The surface this nanobody covered in the models was mostly helical, a mixture of charged and aliphatic side chains running into the C-terminal tail of an HPt domain-containing protein from Endozoicomonas. All structures here were computer models, and effects on binding were predicted from their interfaces rather than measured.

Target sequence: MDNLEKYDQMLAEIRRDFLNKLEVISDKMKMLYEDPSLCFTDSQAFSEMKTIAHNLHGSAGTFGFKPISEAATPLDRLLTDLEQGYQGMSVDEQNLKRIRAMLSELIVSVDESLTRDDG

Starting nanobody: QVQLQESGGGLVQPGGSLRLSCAASGSTLSKNTVGWYRQVPGKERELVATITSRGVAIFADSARGRFTISRGNAKNTVYLQMNNLKPEDTAVYYCWSRNRRDDGTDTWGQGTQVTVSS

The predicted pose of the binder on its target:
Amino acid sequence: MDNLEKYDQMLAEIRRDFLNKLEVISDKMKMLYEDPSLCFTDSQAFSEMKTIAHNLHGSAGTFGFKPISEAATPLDRLLTDLEQGYQGMSVDEQNLKRIRAMLSELIVSVDESLTRDDG
Amino acid sequence: QVQLQESGGGLVQPGGSLRLSCAASGSTLSKNTVGWYRQVPGKERELVATITSRGVAIFADSARGRFTISRGNAKNTVYLQMNNLKPEDTAVYYCWSRNRRDDGTDTWGQGTQVTVSS
Repeated sequence: MDNLEKYDQMLAEIRRDFLNKLEVISDKMKMLYEDPSLCFTDSQAFSEMKTIAHNLHGSAGTFGFKPISEAATPLDRLLTDLEQGYQGMSVDEQNLKRIRAMLSELIVSVDESLTRDDG
Repeated sequence: QVQLQESGGGLVQPGGSLRLSCAASGSTLSKNTVGWYRQVPGKERELVATITSRGVAIFADSARGRFTISRGNAKNTVYLQMNNLKPEDTAVYYCWSRNRRDDGTDTWGQGTQVTVSS
């Protein structure tokens, strides 16, 4: 096996491991999508959504899932701004609408990636 | 390649209900993101509802709470149940499917007219 074939096999394994993690992430995002207002009232829900968005923003493109990284970027950015103490926010209908839209785009991109690489 | 055919449109009074069906042939829809768009003459098509391959339903704000989307994979069909219809819902409704194998090429049905009028 030459070095190019070995490199390709390593990339495929990394990609498969990422897809396995995405299944868990997809289930978590479905739960958060059922009531995204929890981001304003439940610090654990906020932290979970932010961790998902941040990790997918930072790593999905590296593993060949650029649509996921692109969908995660605006959500990660919004949640980072909120975390930095831009006021203890009550439920704000405009921010809730933004979070719902950004989360739905992320869910779509993740689910498409999970079903595209069946094998 | 997949081919899509809509049915179930028609004339209905405000407050009424319709169920649209989208039957696929040539390939299965079970692994595709599938949904419904609508178009009023002179305007761009707008998303109404999407269902992901893993069963997550996503709705435009105008549809949320009034419409449901479901998948009948045994029949290779996607349904849009529309309740509490308003005159603003009058449009041609198009079934839509994203091809999972070809760089995001989309397949569209030919459309079915929904008219909400008293």

Numbering runs sequentially along each chain. Substituted residues always belong to the nanobody, and each mutant was built on and compared with the working design, the best one so far.

The first substitution was Arg54 to Trp, in CDR2. The arginine formed a salt bridge with target Asp111, hydrogen-bonded to target Ser26 and lay against target Leu114. The change was expected to reduce affinity. No reliable pose emerged, probably because a rigid, neutral indole could not replace the charge pair.

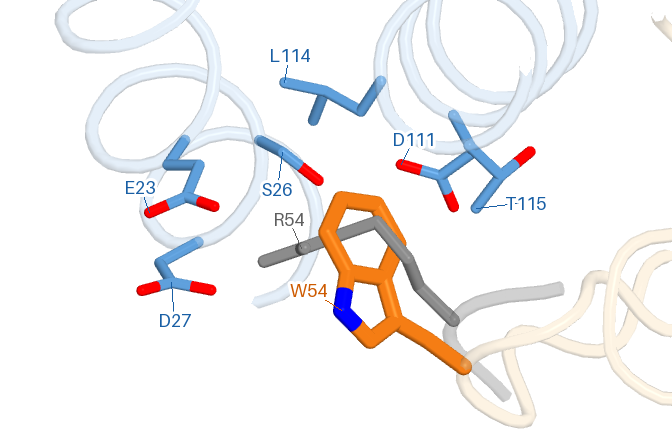
Arg54 to Trp, laid onto the earlier pose, with the old side chain gray, the new one orange and target residues, including Ser26, Asp111 and Leu114, blue. The close-ups each come from a single predicted structure, whose polar contacts are dashed; a bond that most other predictions lack is treated as absent in the text.

In CDR3, Arg100 to Ala was paired with Asp102 to Phe. The arginine rested on target Arg116, while the aspartate had no lasting contact. The pair was predicted to be harmless but no improvement. Ala100 touched target Glu112 and Phe102 found no steady partner, suggesting that neither original side chain was essential.

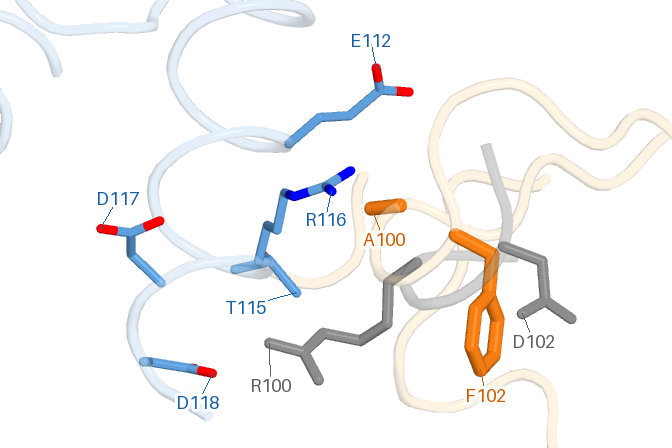
Arg100 to Ala and Asp102 to Phe, with target Glu112 and Arg116.

Next came Val56 to Thr with Arg98 to Lys. The CDR2 valine sat against target Lys30 and Ile107, and the CDR3 arginine made a salt bridge to target Glu112. Together they were expected to enhance affinity, and this became the working design. Thr56 kept the packing and added hydrogen bonds to target Lys30 and Asp111, while Lys98 kept the bridge and packed against the glutamate. A hydroxyl plausibly suited those charged neighbours, although the two substitutions were not separated. Nanobody Arg54 also came close to the like-charged target Lys30.

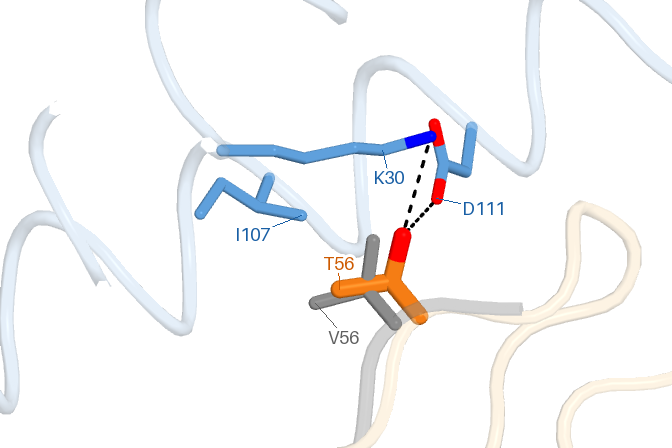
Val56 to Thr, with target Lys30, Ile107 and Asp111.

Thr52 to Tyr was combined with Arg100 to Trp. The CDR2 threonine fitted against target Val108 and hydrogen-bonded to target Asp111, and the arginine had a backbone hydrogen bond with target Arg116. This mutant was predicted to be very harmful. It had no dependable pose. Tyrosine may have been too large for the threonine's place, though the tryptophan could have contributed.

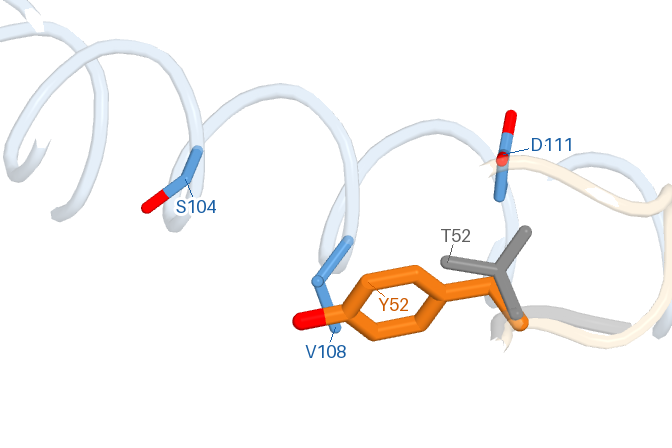
Thr52 to Tyr, laid onto the earlier pose, with target Ser104, Val108 and Asp111.

Thr33 to Val altered a CDR1 residue that hydrogen-bonded to target Glu112. Affinity was expected to fall. The valine packed against target Val108 and Glu112; elsewhere, nanobody Asp102 gained a salt bridge to target Arg116 and nanobody Thr56 lost touch with target Ile107. Since valine and threonine are nearly the same shape, the missing hydroxyl was the likely cost.

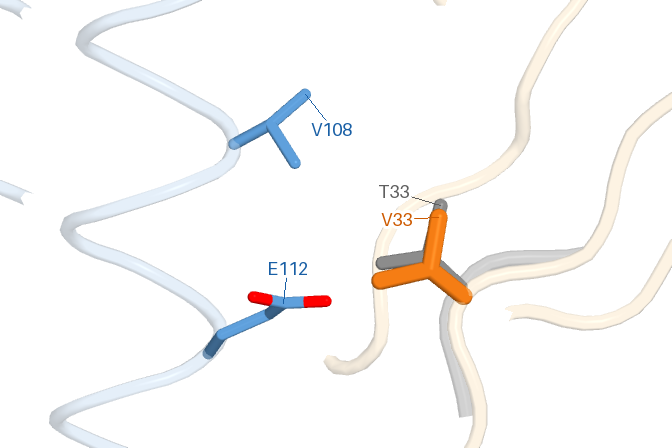
Thr33 to Val, with target Val108 and Glu112.

Another mutant carried Lys31 to His and Arg54 to Gln. The CDR1 lysine leaned on target Thr115, and the arginine bridged to target Asp111. The prediction was a large reduction in affinity, with no settled pose. Glutamine can donate hydrogen bonds but cannot form a salt bridge, a plausible cause, although the histidine's share was unknown.

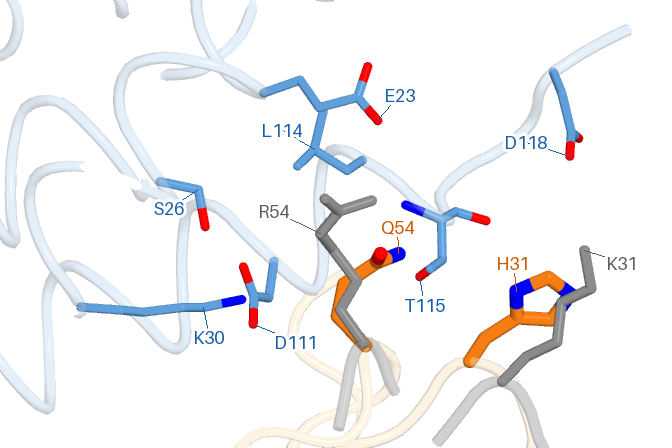
Arg54 to Gln and Lys31 to His, with target Asp111, Leu114 and Thr115.

Thr33 to Asp returned to the hydrogen-bond partner of target Glu112. It was predicted to be severely harmful. The complex could not be modelled with confidence, presumably because a carboxylate now faced another carboxylate.

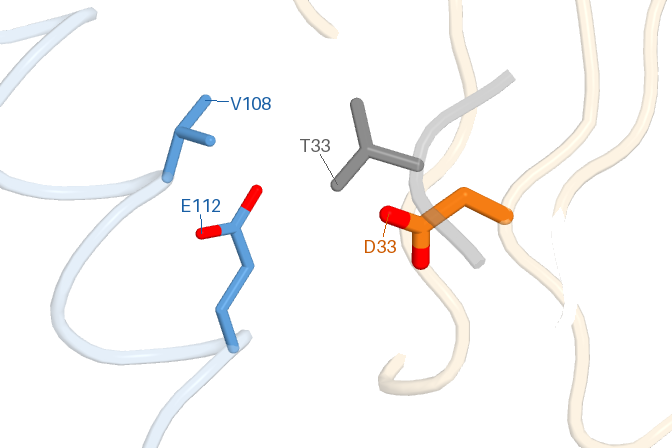
Thr33 to Asp, with target Val108 and Glu112.

Leu29 to Phe was tried with Lys98 to Arg. The CDR1 leucine made no steady contact, and the lysine paired with target Glu112. Affinity was expected to stay about level. Phe29 stayed clear of the target, while Arg98 kept the salt bridge and touched target Val108. Nanobody Arg100 traded its hydrogen bond with target Arg116 for one to the target's Glu112 backbone. Either cation seemed to serve at 98, which hinted that Thr56 had supplied the earlier gain.

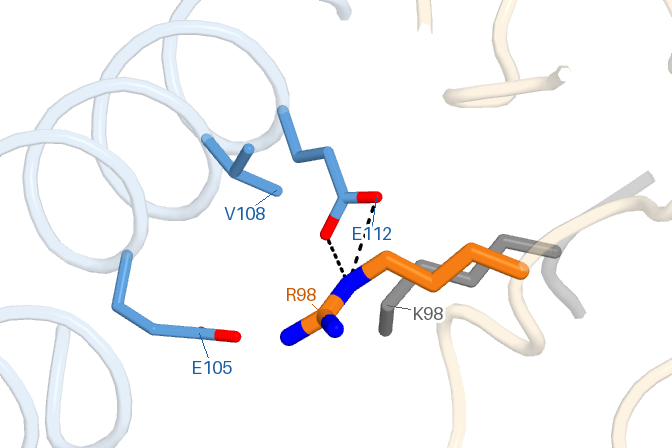
Lys98 to Arg, with target Glu105, Val108 and Glu112.

Ser53 to Asp and Arg54 to Ile changed adjacent CDR2 residues. The serine hydrogen-bonded to target Thr115, and the arginine engaged target Asp111 and Leu114. The pair was expected to reduce affinity sharply. No trustworthy pose was found; removing a positive charge and adding a negative one probably suited this acidic patch poorly.

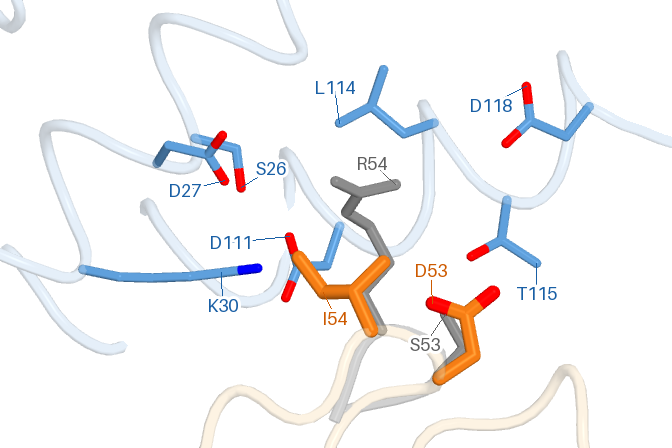
Arg54 to Ile and Ser53 to Asp, laid onto the earlier pose, with target Asp111, Leu114 and Thr115.

Arg54 to Trp was then combined with Ile58 to Phe. The arginine still held target Asp111, and the CDR2 isoleucine lay on target Tyr33 and Ser104. This was predicted to be highly harmful and gave no convincing pose. The tryptophan had already been unfavourable alone, so little could be concluded about the phenylalanine.

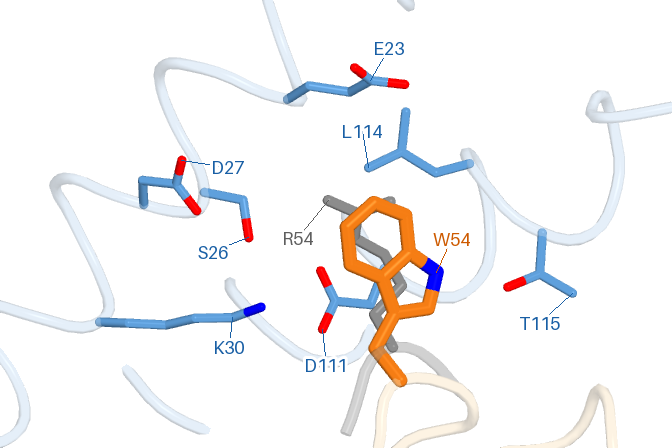
Arg54 to Trp, with target Lys30, Asp111 and Leu114.

Lys31 to Arg lengthened the side chain resting on target Thr115. The swap was predicted to be harmless, leaving the working design in place. Arg31 kept the contact and added a hydrogen bond to that threonine's backbone. Such a bond to a probably mobile tail may have been worth little.

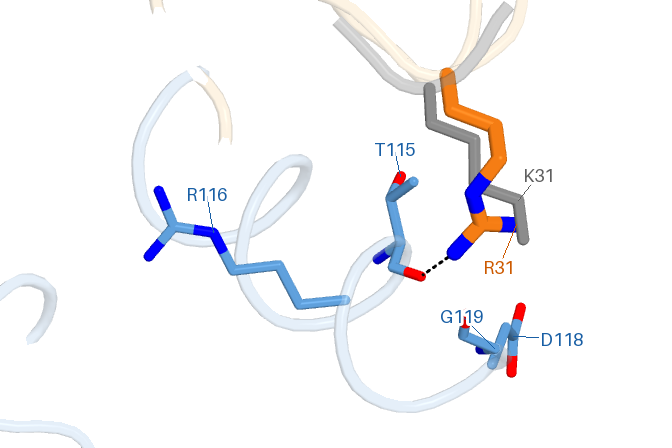
Lys31 to Arg, with target Thr115, Arg116 and Asp118.

Thr56 to Val went in with Lys98 to Ile. The threonine hydrogen-bonded to target Lys30 and Asp111, and the lysine bridged to target Glu112. A steep drop in affinity was expected, and the pose was uncertain. Neither replacement could make those polar interactions. Valine had been compatible with the starting pose, which cast more suspicion on the lost charge.

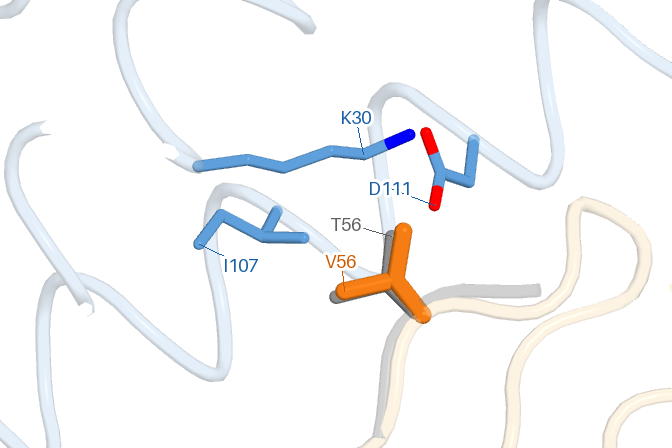
Thr56 to Val, laid onto the earlier pose, with target Lys30, Ile107 and Asp111.

Thr33 to Ile with Thr56 to Val replaced the hydroxyls directed at target Glu112 and at target Lys30 and Asp111, respectively. The combination was predicted to be very harmful. No pose was well supported, perhaps because these charged groups now faced hydrocarbon instead of hydrogen-bond partners.

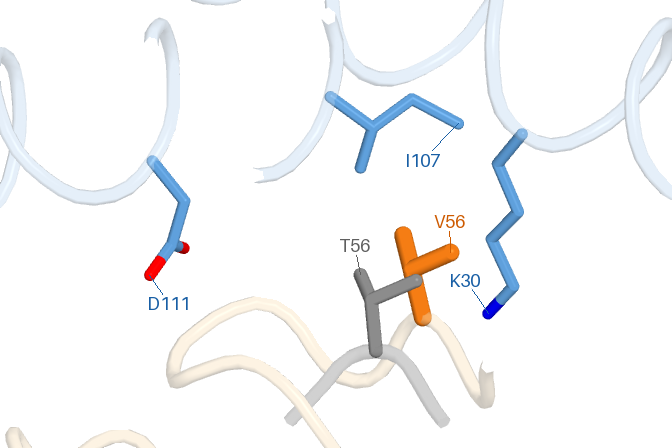
Thr56 to Val, with target Lys30, Ile107 and Asp111.

Thr33 to Trp put an indole in place of the hydroxyl that met target Glu112. This was expected to reduce affinity greatly. The model failed to place the nanobody reliably, and the ring was probably too bulky to sit so close to the helix.

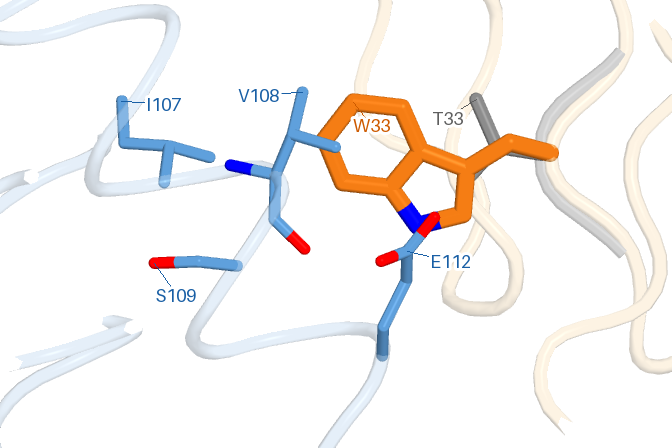
Thr33 to Trp, laid onto the earlier pose, with target Val108, Ser109 and Glu112.

Asn32 to Asp accompanied Lys98 to Ile. The CDR1 asparagine had no regular partner, whereas the lysine paired with target Glu112. The predicted effect was strongly harmful, without a secure pose. Loss of the salt bridge was the likelier cause, though an added negative charge near an acidic surface may also have hurt.

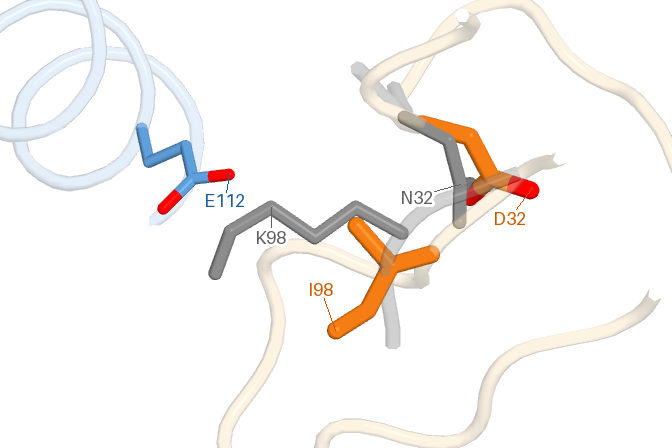
Lys98 to Ile and Asn32 to Asp, laid onto the earlier pose, with target Glu112.

Ile58 to Leu moved the branch point of the side chain lying on target Tyr33 and Ser104. It was predicted to be helpful and entered the working design. Leu58 kept both contacts and reached target Ile107, which nanobody Thr56 ceased to touch. Branching farther from the backbone apparently fitted this largely nonpolar patch better.

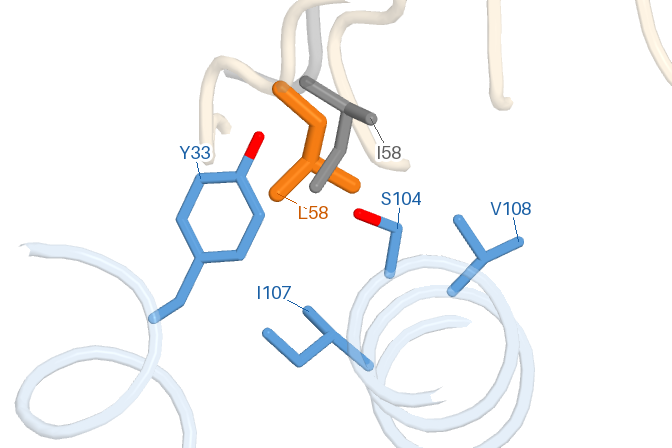
Ile58 to Leu, with target Tyr33, Ser104 and Ile107.

Ser53 to Gln was paired with Arg54 to Asn. By now the serine hydrogen-bonded to target Thr115 and the target's Asp111 backbone, and the arginine bridged to target Glu23, Asp111 and Asp118. Affinity was expected to fall a long way. There was no credible pose, consistent with a short neutral amide being unable to serve that acidic cluster, although Gln53 was never tested alone.

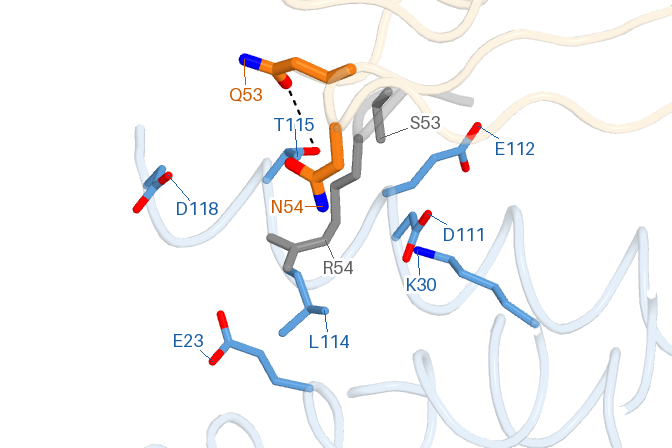
Arg54 to Asn and Ser53 to Gln, with target Glu23, Asp111, Thr115 and Asp118.

Arg54 to Phe and Arg100 to Glu replaced the partner of the same acidic cluster and a residue with a backbone hydrogen bond to target Arg116. The mutant was predicted to be severely harmful, and its pose was unresolved. Because alanine had been tolerated at 100, suspicion fell mainly on position 54, though a new carboxylate near the acidic tail could have added to the damage.

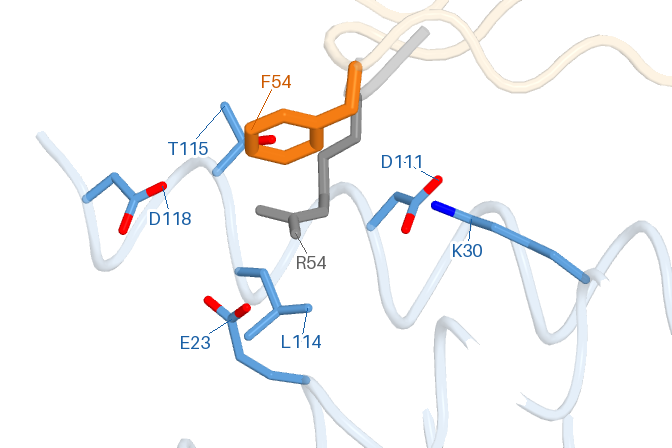
Arg54 to Phe, laid onto the earlier pose, with target Glu23, Asp111 and Asp118.

Ser53 to Ile came with Ala57 to Pro, both in CDR2. The serine hydrogen-bonded to target Thr115 and the target's Asp111 backbone, and the alanine only grazed target Tyr33. The pair was expected to enhance affinity and was carried forward. Ile53 gave up the hydrogen bonds and packed across target Asp111, Glu112 and Thr115, while Pro57 remained marginal. Nanobody Thr33 gained contact with target Val108, and nanobody Arg100 reached target Asp117 and the target's Glu112 backbone. Broader packing, a backbone stiffened by proline, or both could have been responsible.

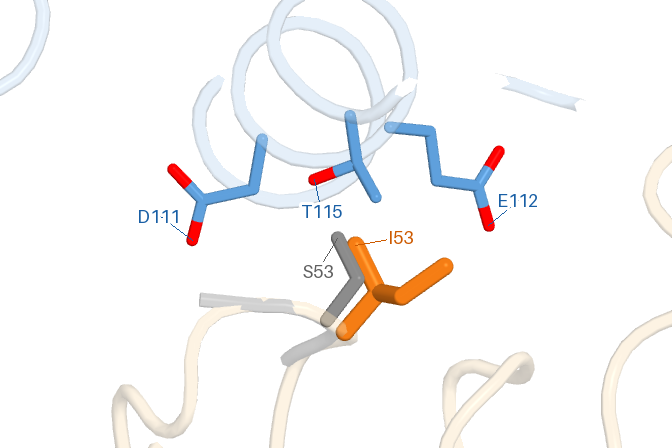
Ser53 to Ile, with target Asp111, Glu112 and Thr115.

That mutant was the best overall, predicted to bind far better than the start, with moderate confidence in its interface. It carried Ser53 to Ile, Val56 to Thr, Ala57 to Pro, Ile58 to Leu and Arg98 to Lys.

Final nanobody: QVQLQESGGGLVQPGGSLRLSCAASGSTLSKNTVGWYRQVPGKERELVATITIRGTPLFADSARGRFTISRGNAKNTVYLQMNNLKPEDTAVYYCWSKNRRDDGTDTWGQGTQVTVSS

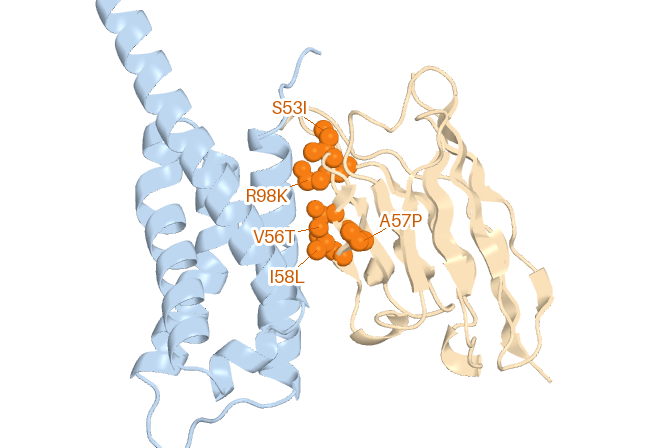
The final complex, with the target pale blue, the nanobody pale orange and side chains that differ from the start as orange spheres.

The predictions favoured a binder built around target Asp111 and Glu112. On the nanobody, that meant Arg54 and Thr52 facing the aspartate, Thr33 and a lysine or arginine at 98 facing the glutamate, and Thr56 linking target Asp111 and Lys30. Aliphatic packing complemented this polar core, with Leu58 on target Tyr33, Ser104 and Ile107, and Ile53, alongside Pro57, reaching target Thr115. Nanobody positions 29, 31, 100 and 102 tolerated some change without predicted gain. The models argued against losing the positive charge at 54 or 98, removing the hydroxyl at 33, placing acids near the target's carboxylates, and putting large rings at 33 or, less certainly, 52.